Editing a minibinder against TsaE

The target is the bacterial tRNA threonylcarbamoyladenosine biosynthesis protein TsaE: MSYVVEVEGEAAMHQLGGDLARALVGHGVVYLEGNLGMGKTTLSRGMIRGLGHEGAVKSPTFTLVEPYELAGATVYHFDLYRLADPEELEFLGVRDYFSADSLCLVEWPEKGAGVLPRPDLTITISIEGEGRRLLLAGQTEHGRASCQRLQQKRSMAERD

The starting binder is a helical design of 77 residues: MSVIERFLRKVEELREVLSPEEYEKFLKYLEAIYNRIRERYKDPGEFIRALERMLRKMERVIDEYLQEVREEREARR

This is the structural model for those sequences.
Amino acid sequence: MSYVVEVEGEAAMHQLGGDLARALVGHGVVYLEGNLGMGKTTLSRGMIRGLGHEGAVKSPTFTLVEPYELAGATVYHFDLYRLADPEELEFLGVRDYFSADSLCLVEWPEKGAGVLPRPDLTITISIEGEGRRLLLAGQTEHGRASCQRLQQKRSMAERD
Amino acid sequence: MSVIERFLRKVEELREVLSPEEYEKFLKYLEAIYNRIRERYKDPGEFIRALERMLRKMERVIDEYLQEVREEREARR
């Protein structure tokens, strides 16, 4: 299942992140694809803050993952931009981060190809006019159901 | 100069551009990688070759980052 969302501006991207995190029920594996500057980190920040985080959210530089222990969820924010080799993830014990009780946000997932688990949801962000176009592709039953919940929430908001 | 020595000099350069918190996290990350390679490769020759292979790849990433920092600083002058 695929679902397309268009947003304009940082605030809208952040809001979408919060809605998406709730639609995922605080768990799952999400791949964030798109070129540098497309809003992957803004979306990630919105998701993390939508689950209750109140501090800064910065993408990790050389540590590749930042954990967030929140009241209703554990979130692991991966940024693989600086990944030197996918084998690095094996040495990190990356499989321990991908549990049924965690939400894993993976920026630059192609850098970890061959080592990362299959995602529940892939989000591809591209330019659309002065804003962004997000293609959400559900890859598992959970990912597809999450897309449907997000779509329903946004359809209700439009009608109100 | 050995691969290891060259890599450690690059790590020292990172200290000057990363925050103390980021630097400490990176050092712990490096230690974890080292320990996992040590666990995986029991033969000393295989261990050294695997370690050097990883360090060469990481060195290239560090070099790219340090160059980006230098270019950003030059652009602001």

The site on TsaE combines exposed hydrophobic side chains with charged ones. Loops supply F62, T63 and L64, along with R82, L83, A84 and D85. A strand contributes E66, and a helical stretch presents E87, E88, F91 and L92. The binder meets this surface mainly with its second and third helices.

Nothing here was measured in a lab, so all structures and outcomes are computed predictions. Each mutant is built on the best design so far, called the baseline, and compared with it.

Is the K25L mutant predicted to bind less well than the baseline? No, about as well. K25, on the binder's second helix, forms a salt bridge with the target's E66. Leucine gives up that charge pair and rests against the target's P60 instead. Either the bridge is worth little or the new nonpolar contact makes up for it. The baseline keeps its lysine.

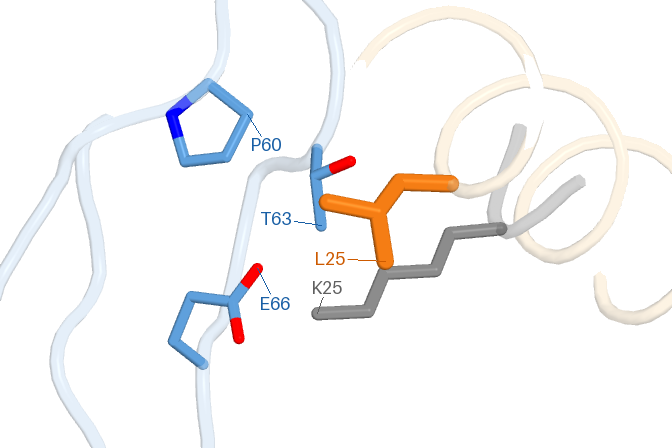
K25L near the target's P60, T63 and E66, with the old side chain in gray, the new one in orange and target residues in blue. The close-ups each come from a single predicted structure, whose polar contacts are dashed; the description keeps to bonds found in a majority of the models.

For predicted binding, is L18G with I33M and E68Q an upgrade or a downgrade? A large downgrade, and the mutant cannot be placed reliably on the target. In the baseline, the binder's loop residue L18 grazes the target's F62, and I33 on the second helix grazes E88 and F91. E68, on the third helix, pairs with the target's R82, a salt bridge that neutral glutamine cannot make. Any of these edits could be responsible, and none is kept.

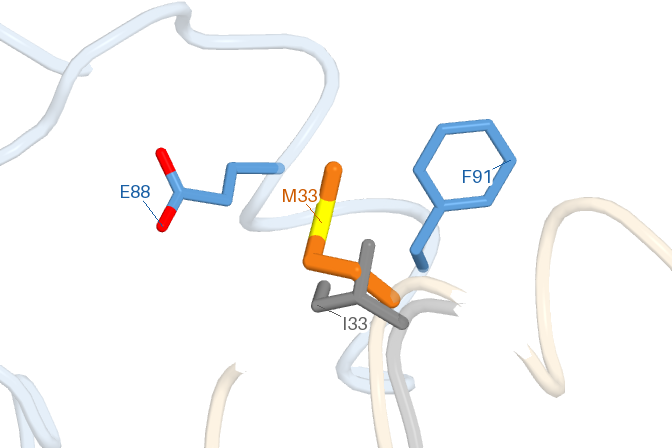
I33M beside the target's E88 and F91, with the mutant overlaid on the baseline's pose.

Does M58I send predicted binding up, send it down or leave it flat? Down. The binder's M58 reaches from the third helix to lie against the target's A84. Isoleucine only brushes A84 and E88, and the binder's Y29 also stops resting against E88. A long, flexible side chain seems to fit here better than a shorter, branched one, so methionine stays.

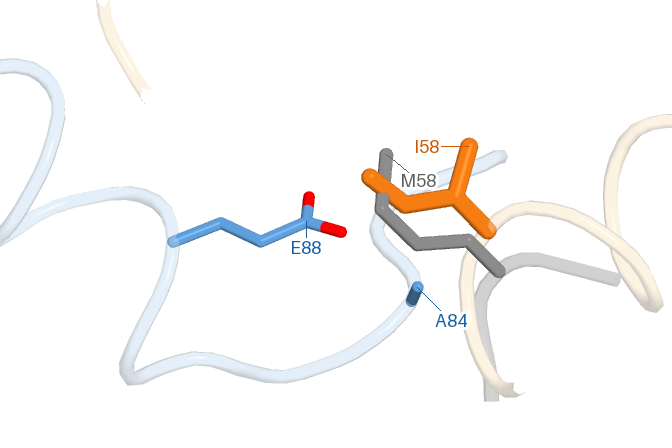
M58I with the target's A84 and E88.

Should we expect V61G to bind less well than the baseline? Yes, far less well, with no dependable model of the complex. The binder's V61 sits on the third helix against the target's R82 and A84. Glycine removes that side chain and also tends to destabilize helices, so the cost could lie in the interface, the fold or both. Valine stays.

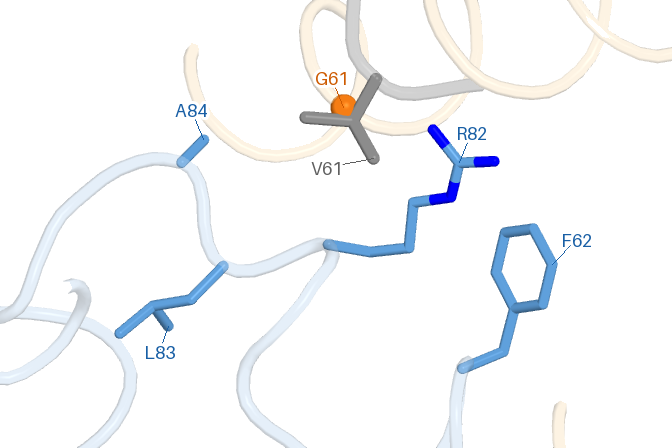
V61G among the target's F62, R82, L83 and A84.

Is Y29F a predicted upgrade or downgrade? A downgrade, and it is dropped. Y29, on the binder's second helix, lies against the target's T63, L64, E88 and L92 and makes a hydrogen bond to E88. Phenylalanine keeps the contacts with T63, L64 and L92 but loses E88 altogether. The only chemical difference is a hydroxyl, which suggests that this position benefits from a polar group able to engage the glutamate.

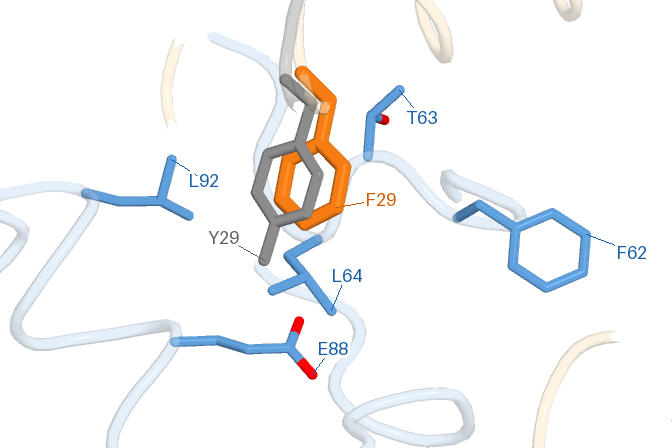
Y29F surrounded by the target's F62, T63, L64, E88 and L92.

Up, down or flat: what does K25L with M58Q do to predicted binding? Sharply down, leaving the binder's placement uncertain. K25L again removes the bridge to the target's E66, but that made little difference alone. Suspicion therefore falls on M58Q, which puts a polar amide where methionine met the methyl group of the target's A84. That reading assumes the edits act independently. Both are discarded.

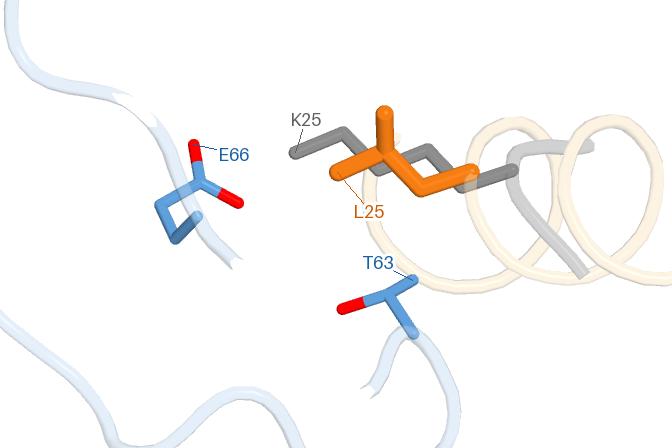
K25L near the target's T63 and E66.

Is M54R with V61T expected to bind less well than the baseline? Yes, much less well, and no credible bound arrangement emerges. Both positions are on the binder's third helix, where M54 lies against the target's E88 and F91, and V61 against R82 and A84. Arginine brings a charge and threonine a hydroxyl to places held by nonpolar side chains. Burying those groups may be costly, though their effects cannot be separated. The baseline stands.

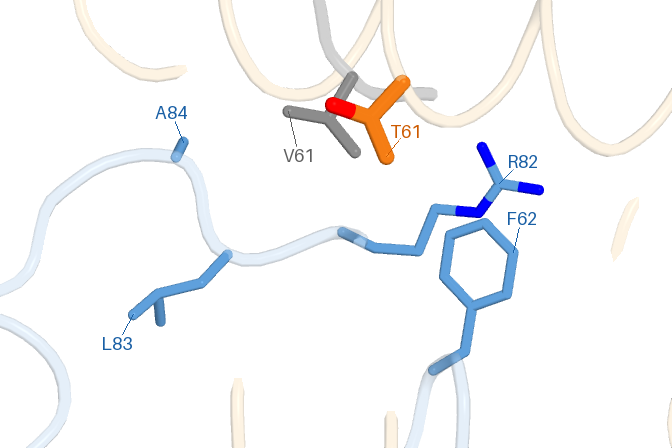
V61T with the target's F62, R82, L83 and A84.

Does the prediction make Y29V with I33H and E68N an upgrade or a downgrade? A steep downgrade, without a trustworthy complex to inspect. Valine lacks both the ring and the hydroxyl that the binder's Y29 uses around the target's T63, L64 and E88. Histidine adds polarity near the target's F91, and asparagine removes the charge facing R82. Each is a plausible cost, and all are set aside.

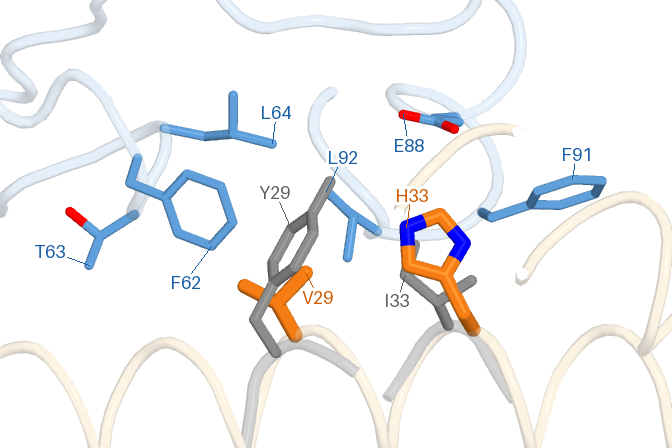
Y29V and I33H facing the target's F62, T63, L64, E88, F91 and L92.

With Y29F, R36M and R40Q together, is predicted binding up, down or flat? Far down, and the docking becomes unreliable. The binder's R36 and R40, on the second helix, both lean on the target's F91, and R36 also makes a hydrogen bond to its backbone. Y29F already hurts alone. The larger drop suggests that replacing one or both arginines adds to the damage, and the mutant is dropped.

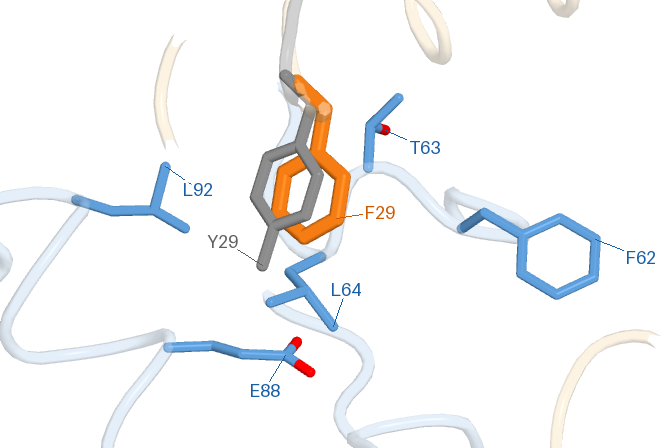
Y29F near the target's F62, T63, L64, E88 and L92.

Is R40W with K57Y and E68I predicted to bind less well than the baseline? Yes, by a wide margin, with no convincing position on the target. On the binder's third helix, K57 forms a salt bridge with the target's D85, as E68 does with R82. Neither replacement can keep its bridge, and tryptophan adds bulk beside the target's F91. Lost charge pairing is a reasonable but unproven explanation. Nothing carries forward.

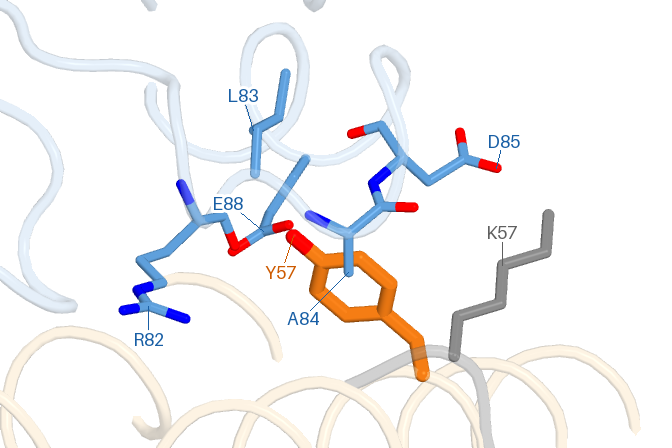
K57Y near the target's R82, A84, D85 and E88, with the mutant superimposed on the baseline's pose.

For modelled binding, is F26V an upgrade or a downgrade? Neither, it is a sideways move. F26, on the binder's second helix, touches the target's F62, and the smaller valine still does. Elsewhere, the binder's M54 picks up a contact with the target's E87. An aromatic ring appears not to be required at position 26, but with no gain the baseline keeps F26.

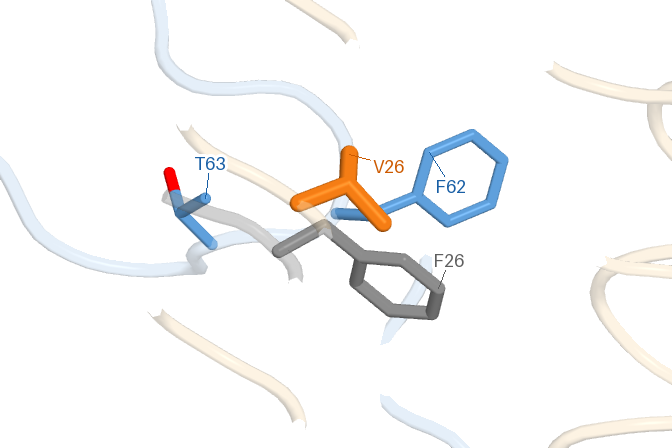
F26V beside the target's F62 and T63.

Up, down or flat: how does M54I affect predicted binding? Flat, so methionine stays. The binder's M54 rests against the target's E88 and F91, whereas isoleucine meets D85 and E88. This position apparently accepts another nonpolar side chain of similar size. The binder's Y29 also stops resting against the target's E88, as it did with M58I, so that loss alone probably does not explain the earlier drop.

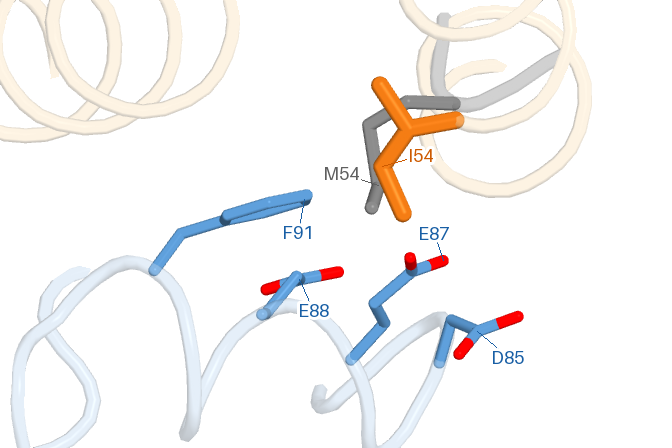
M54I with the target's D85, E87, E88 and F91.

Would R40W with M54S be expected to bind less well than the baseline? Yes, far less well, and the modelled complex is too uncertain to read. Both original binder residues touch the target's F91. Tryptophan may crowd that ring, while small, polar serine may leave a gap where methionine was. Neither edit is tested alone, and neither is kept.

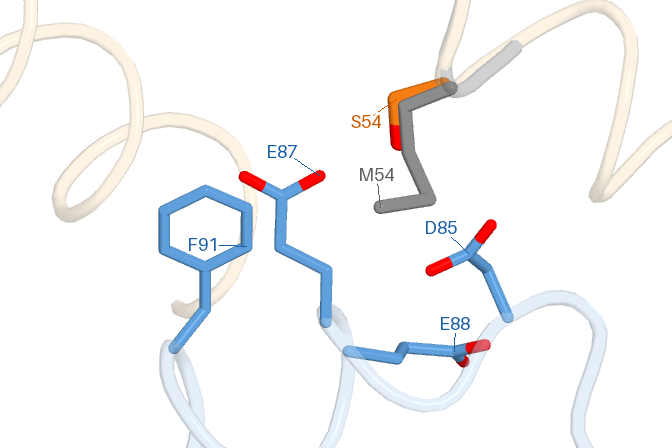
M54S near the target's D85, E87, E88 and F91, with the mutant laid over the baseline's pose.

Is F26L with Y65E an upgrade or a downgrade in predicted binding? A large downgrade, with no well-defined placement. The binder's F26 touches the target's F62, and Y65, on the third helix, lies against T61, F62 and R82. Since position 26 tolerates valine, Y65E is the likelier cause. Glutamate might pair with the target's R82, but it cannot replace a broad ring against F62. The baseline is unchanged.

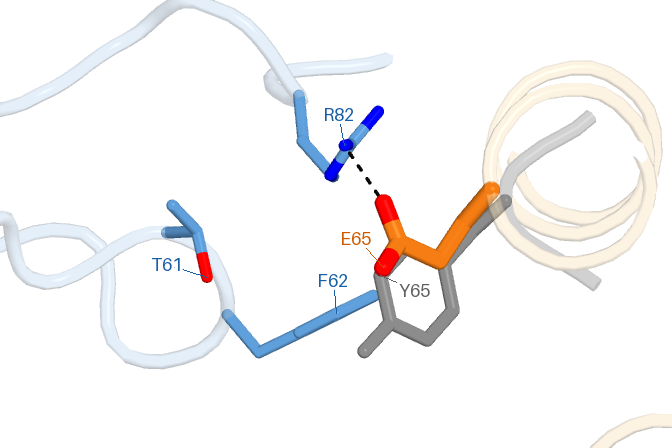
Y65E with the target's T61, F62 and R82.

Does Y29H move predicted binding up or down, or leave it flat? Up. Like tyrosine, the binder's new histidine touches the target's T63, L64 and L92 and makes a hydrogen bond to E88. It adds hydrogen bonds to the backbone of the target's F62 and T63, while the binder's M54 gains contact with E87. A compact ring with polar nitrogens seems to suit this partly polar pocket, consistent with the poorer result for phenylalanine. Y29H joins the baseline.

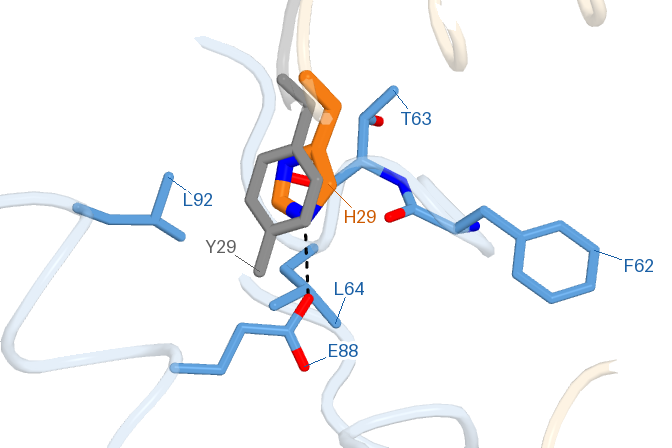
Y29H among the target's F62, T63, L64, E88 and L92.

Is K57F predicted to bind less well than this new baseline? Yes, much less well, and it is rejected. The binder's K57 lies against the target's A84 and D85 and forms a salt bridge with D85. Phenylalanine meets the target's L64 and E88 instead, and the whole binder shifts. H29 loses its hydrogen bond to the target's E88 and its contacts with L64 and L92.

The shifted binder does make new contacts, with L18 against the target's F62 and salt bridges from R36 to the target's D96 and from R60 to E88. These evidently do not compensate, which suggests that the lysine helps hold the interface in register.

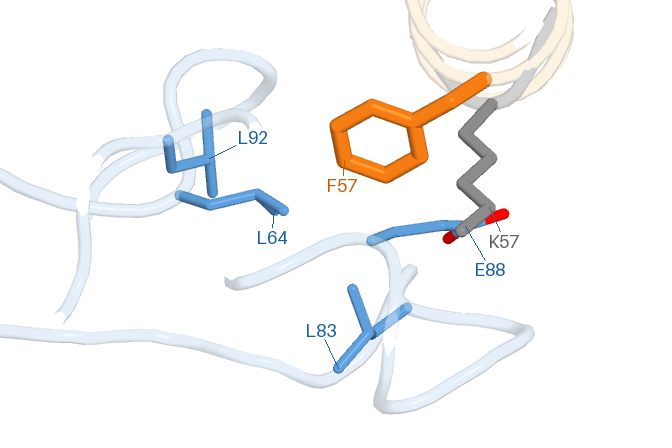
K57F near the target's L64, L83, E88 and L92, with the previous binder overlaid on the new pose.

For predicted binding, is F26Y with A32T an upgrade or a downgrade? An upgrade, and both edits enter the baseline. On the binder's second helix, tyrosine keeps phenylalanine's contact with the target's F62. A32 had no consistent contact, while the larger threonine just reaches the target's F91 and L92. These small differences do not clearly explain the gain, and neither edit can take sole credit.

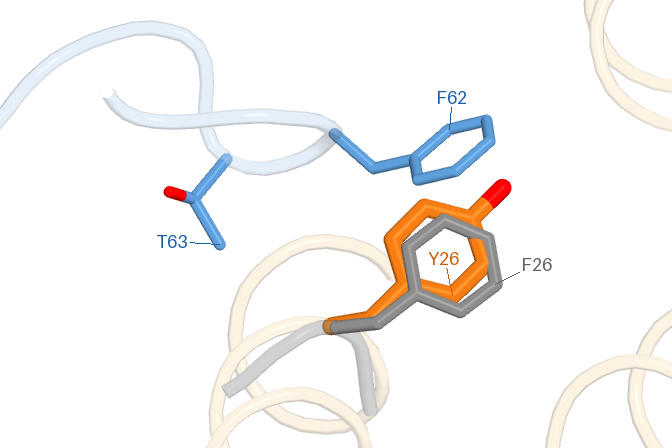
F26Y beside the target's F62 and T63.

Up, down or flat: where does M54F with E68M take predicted binding? A long way down. Phenylalanine at binder position 54 still meets the target's E88 and F91 but loses methionine's contact with E87. Methionine at position 68 only skims the target's R82, where glutamate made a salt bridge. The rigid ring, the missing charge or both could be responsible. Neither edit is kept.

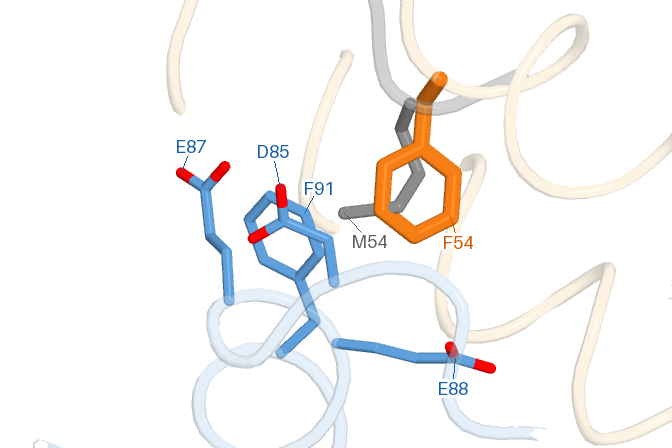
M54F with the target's D85, E87, E88 and F91.

Is L18M with R36G and Y65F expected to bind less well than the baseline? No, it is predicted to bind better, and all three edits are kept. L18 had no consistent contact in this baseline, but methionine reaches from the binder's loop to the target's F62, while the binder's L14 loses touch with that ring. F65 retains tyrosine's contacts with the target's F62 and R82.

G36 gives up arginine's hydrogen bond to the backbone of the target's F91 and scarcely meets that residue. Meanwhile, the binder's T32 settles against the target's L92, and I33 against E88. Closer hydrophobic packing may outweigh the lost bond, but the edits' separate contributions are unknown.

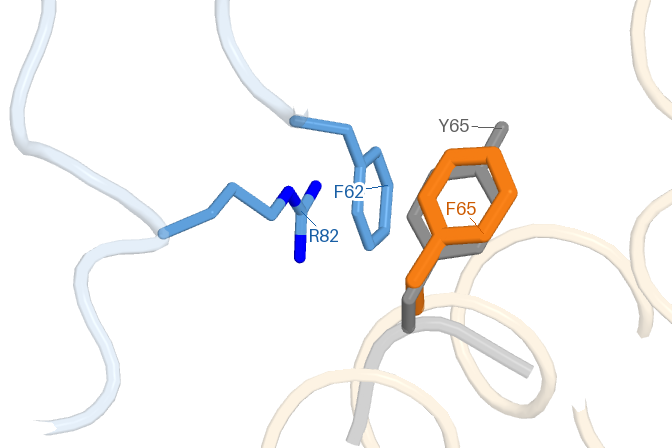
Y65F with the target's F62 and R82.

That mutant is the best design overall. It carries L18M, F26Y, Y29H, A32T, R36G and Y65F, has a confidently modelled interface, and is predicted to bind far better than the starting design.

Its sequence is: MSVIERFLRKVEELREVMSPEEYEKYLKHLETIYNGIRERYKDPGEFIRALERMLRKMERVIDEFLQEVREEREARR

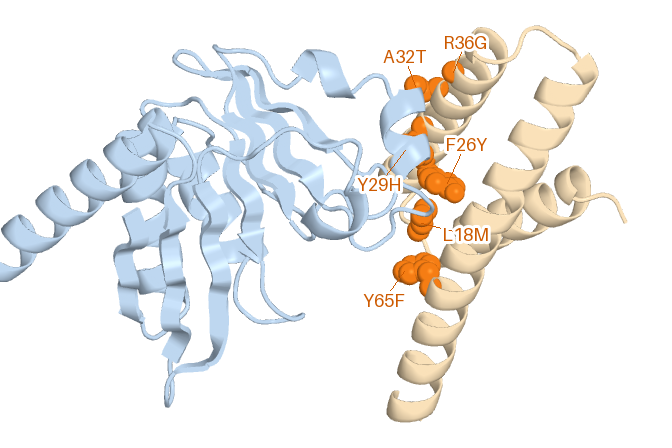
The final complex, with the target in pale blue, the binder in pale orange and side chains that differ from the start shown as orange spheres.

So what does TsaE want from a binder? The predictions favor a polar ring at binder position 29, where histidine does best of the residues tried, bonding to the target's E88 and the backbone of T63. Around it they favor covering the target's exposed hydrophobic residues. The binder's M18, Y26 and F65 surround the target's F62, while I33, I37, R40, Y41 and M54 meet F91, and T32 and I33 meet L92. Near the target's A84, the binder does best with methionine at 58 and valine at 61. Position 54 accepts methionine or isoleucine, and position 26 tolerates valine.

The predictions also favor matching the target's charges, with the best evidence for the binder's K57 opposite the target's D85. The binder's E68 looks worth keeping opposite R82, although it was only ever changed alongside other residues. The final design also pairs R53 with the target's E87, an untested contact, and K25 with E66, a replaceable one. Not every polar contact is needed, as the loss of R36 shows.

The edits to avoid, on these predictions, are phenylalanine at binder position 29 or 57, isoleucine at 58 and glycine at 61. On the weaker evidence of combined edits, it is also best to avoid polar replacements at 54, 58 and 61, tryptophan at 40, and trading the ring at 65 for a charge.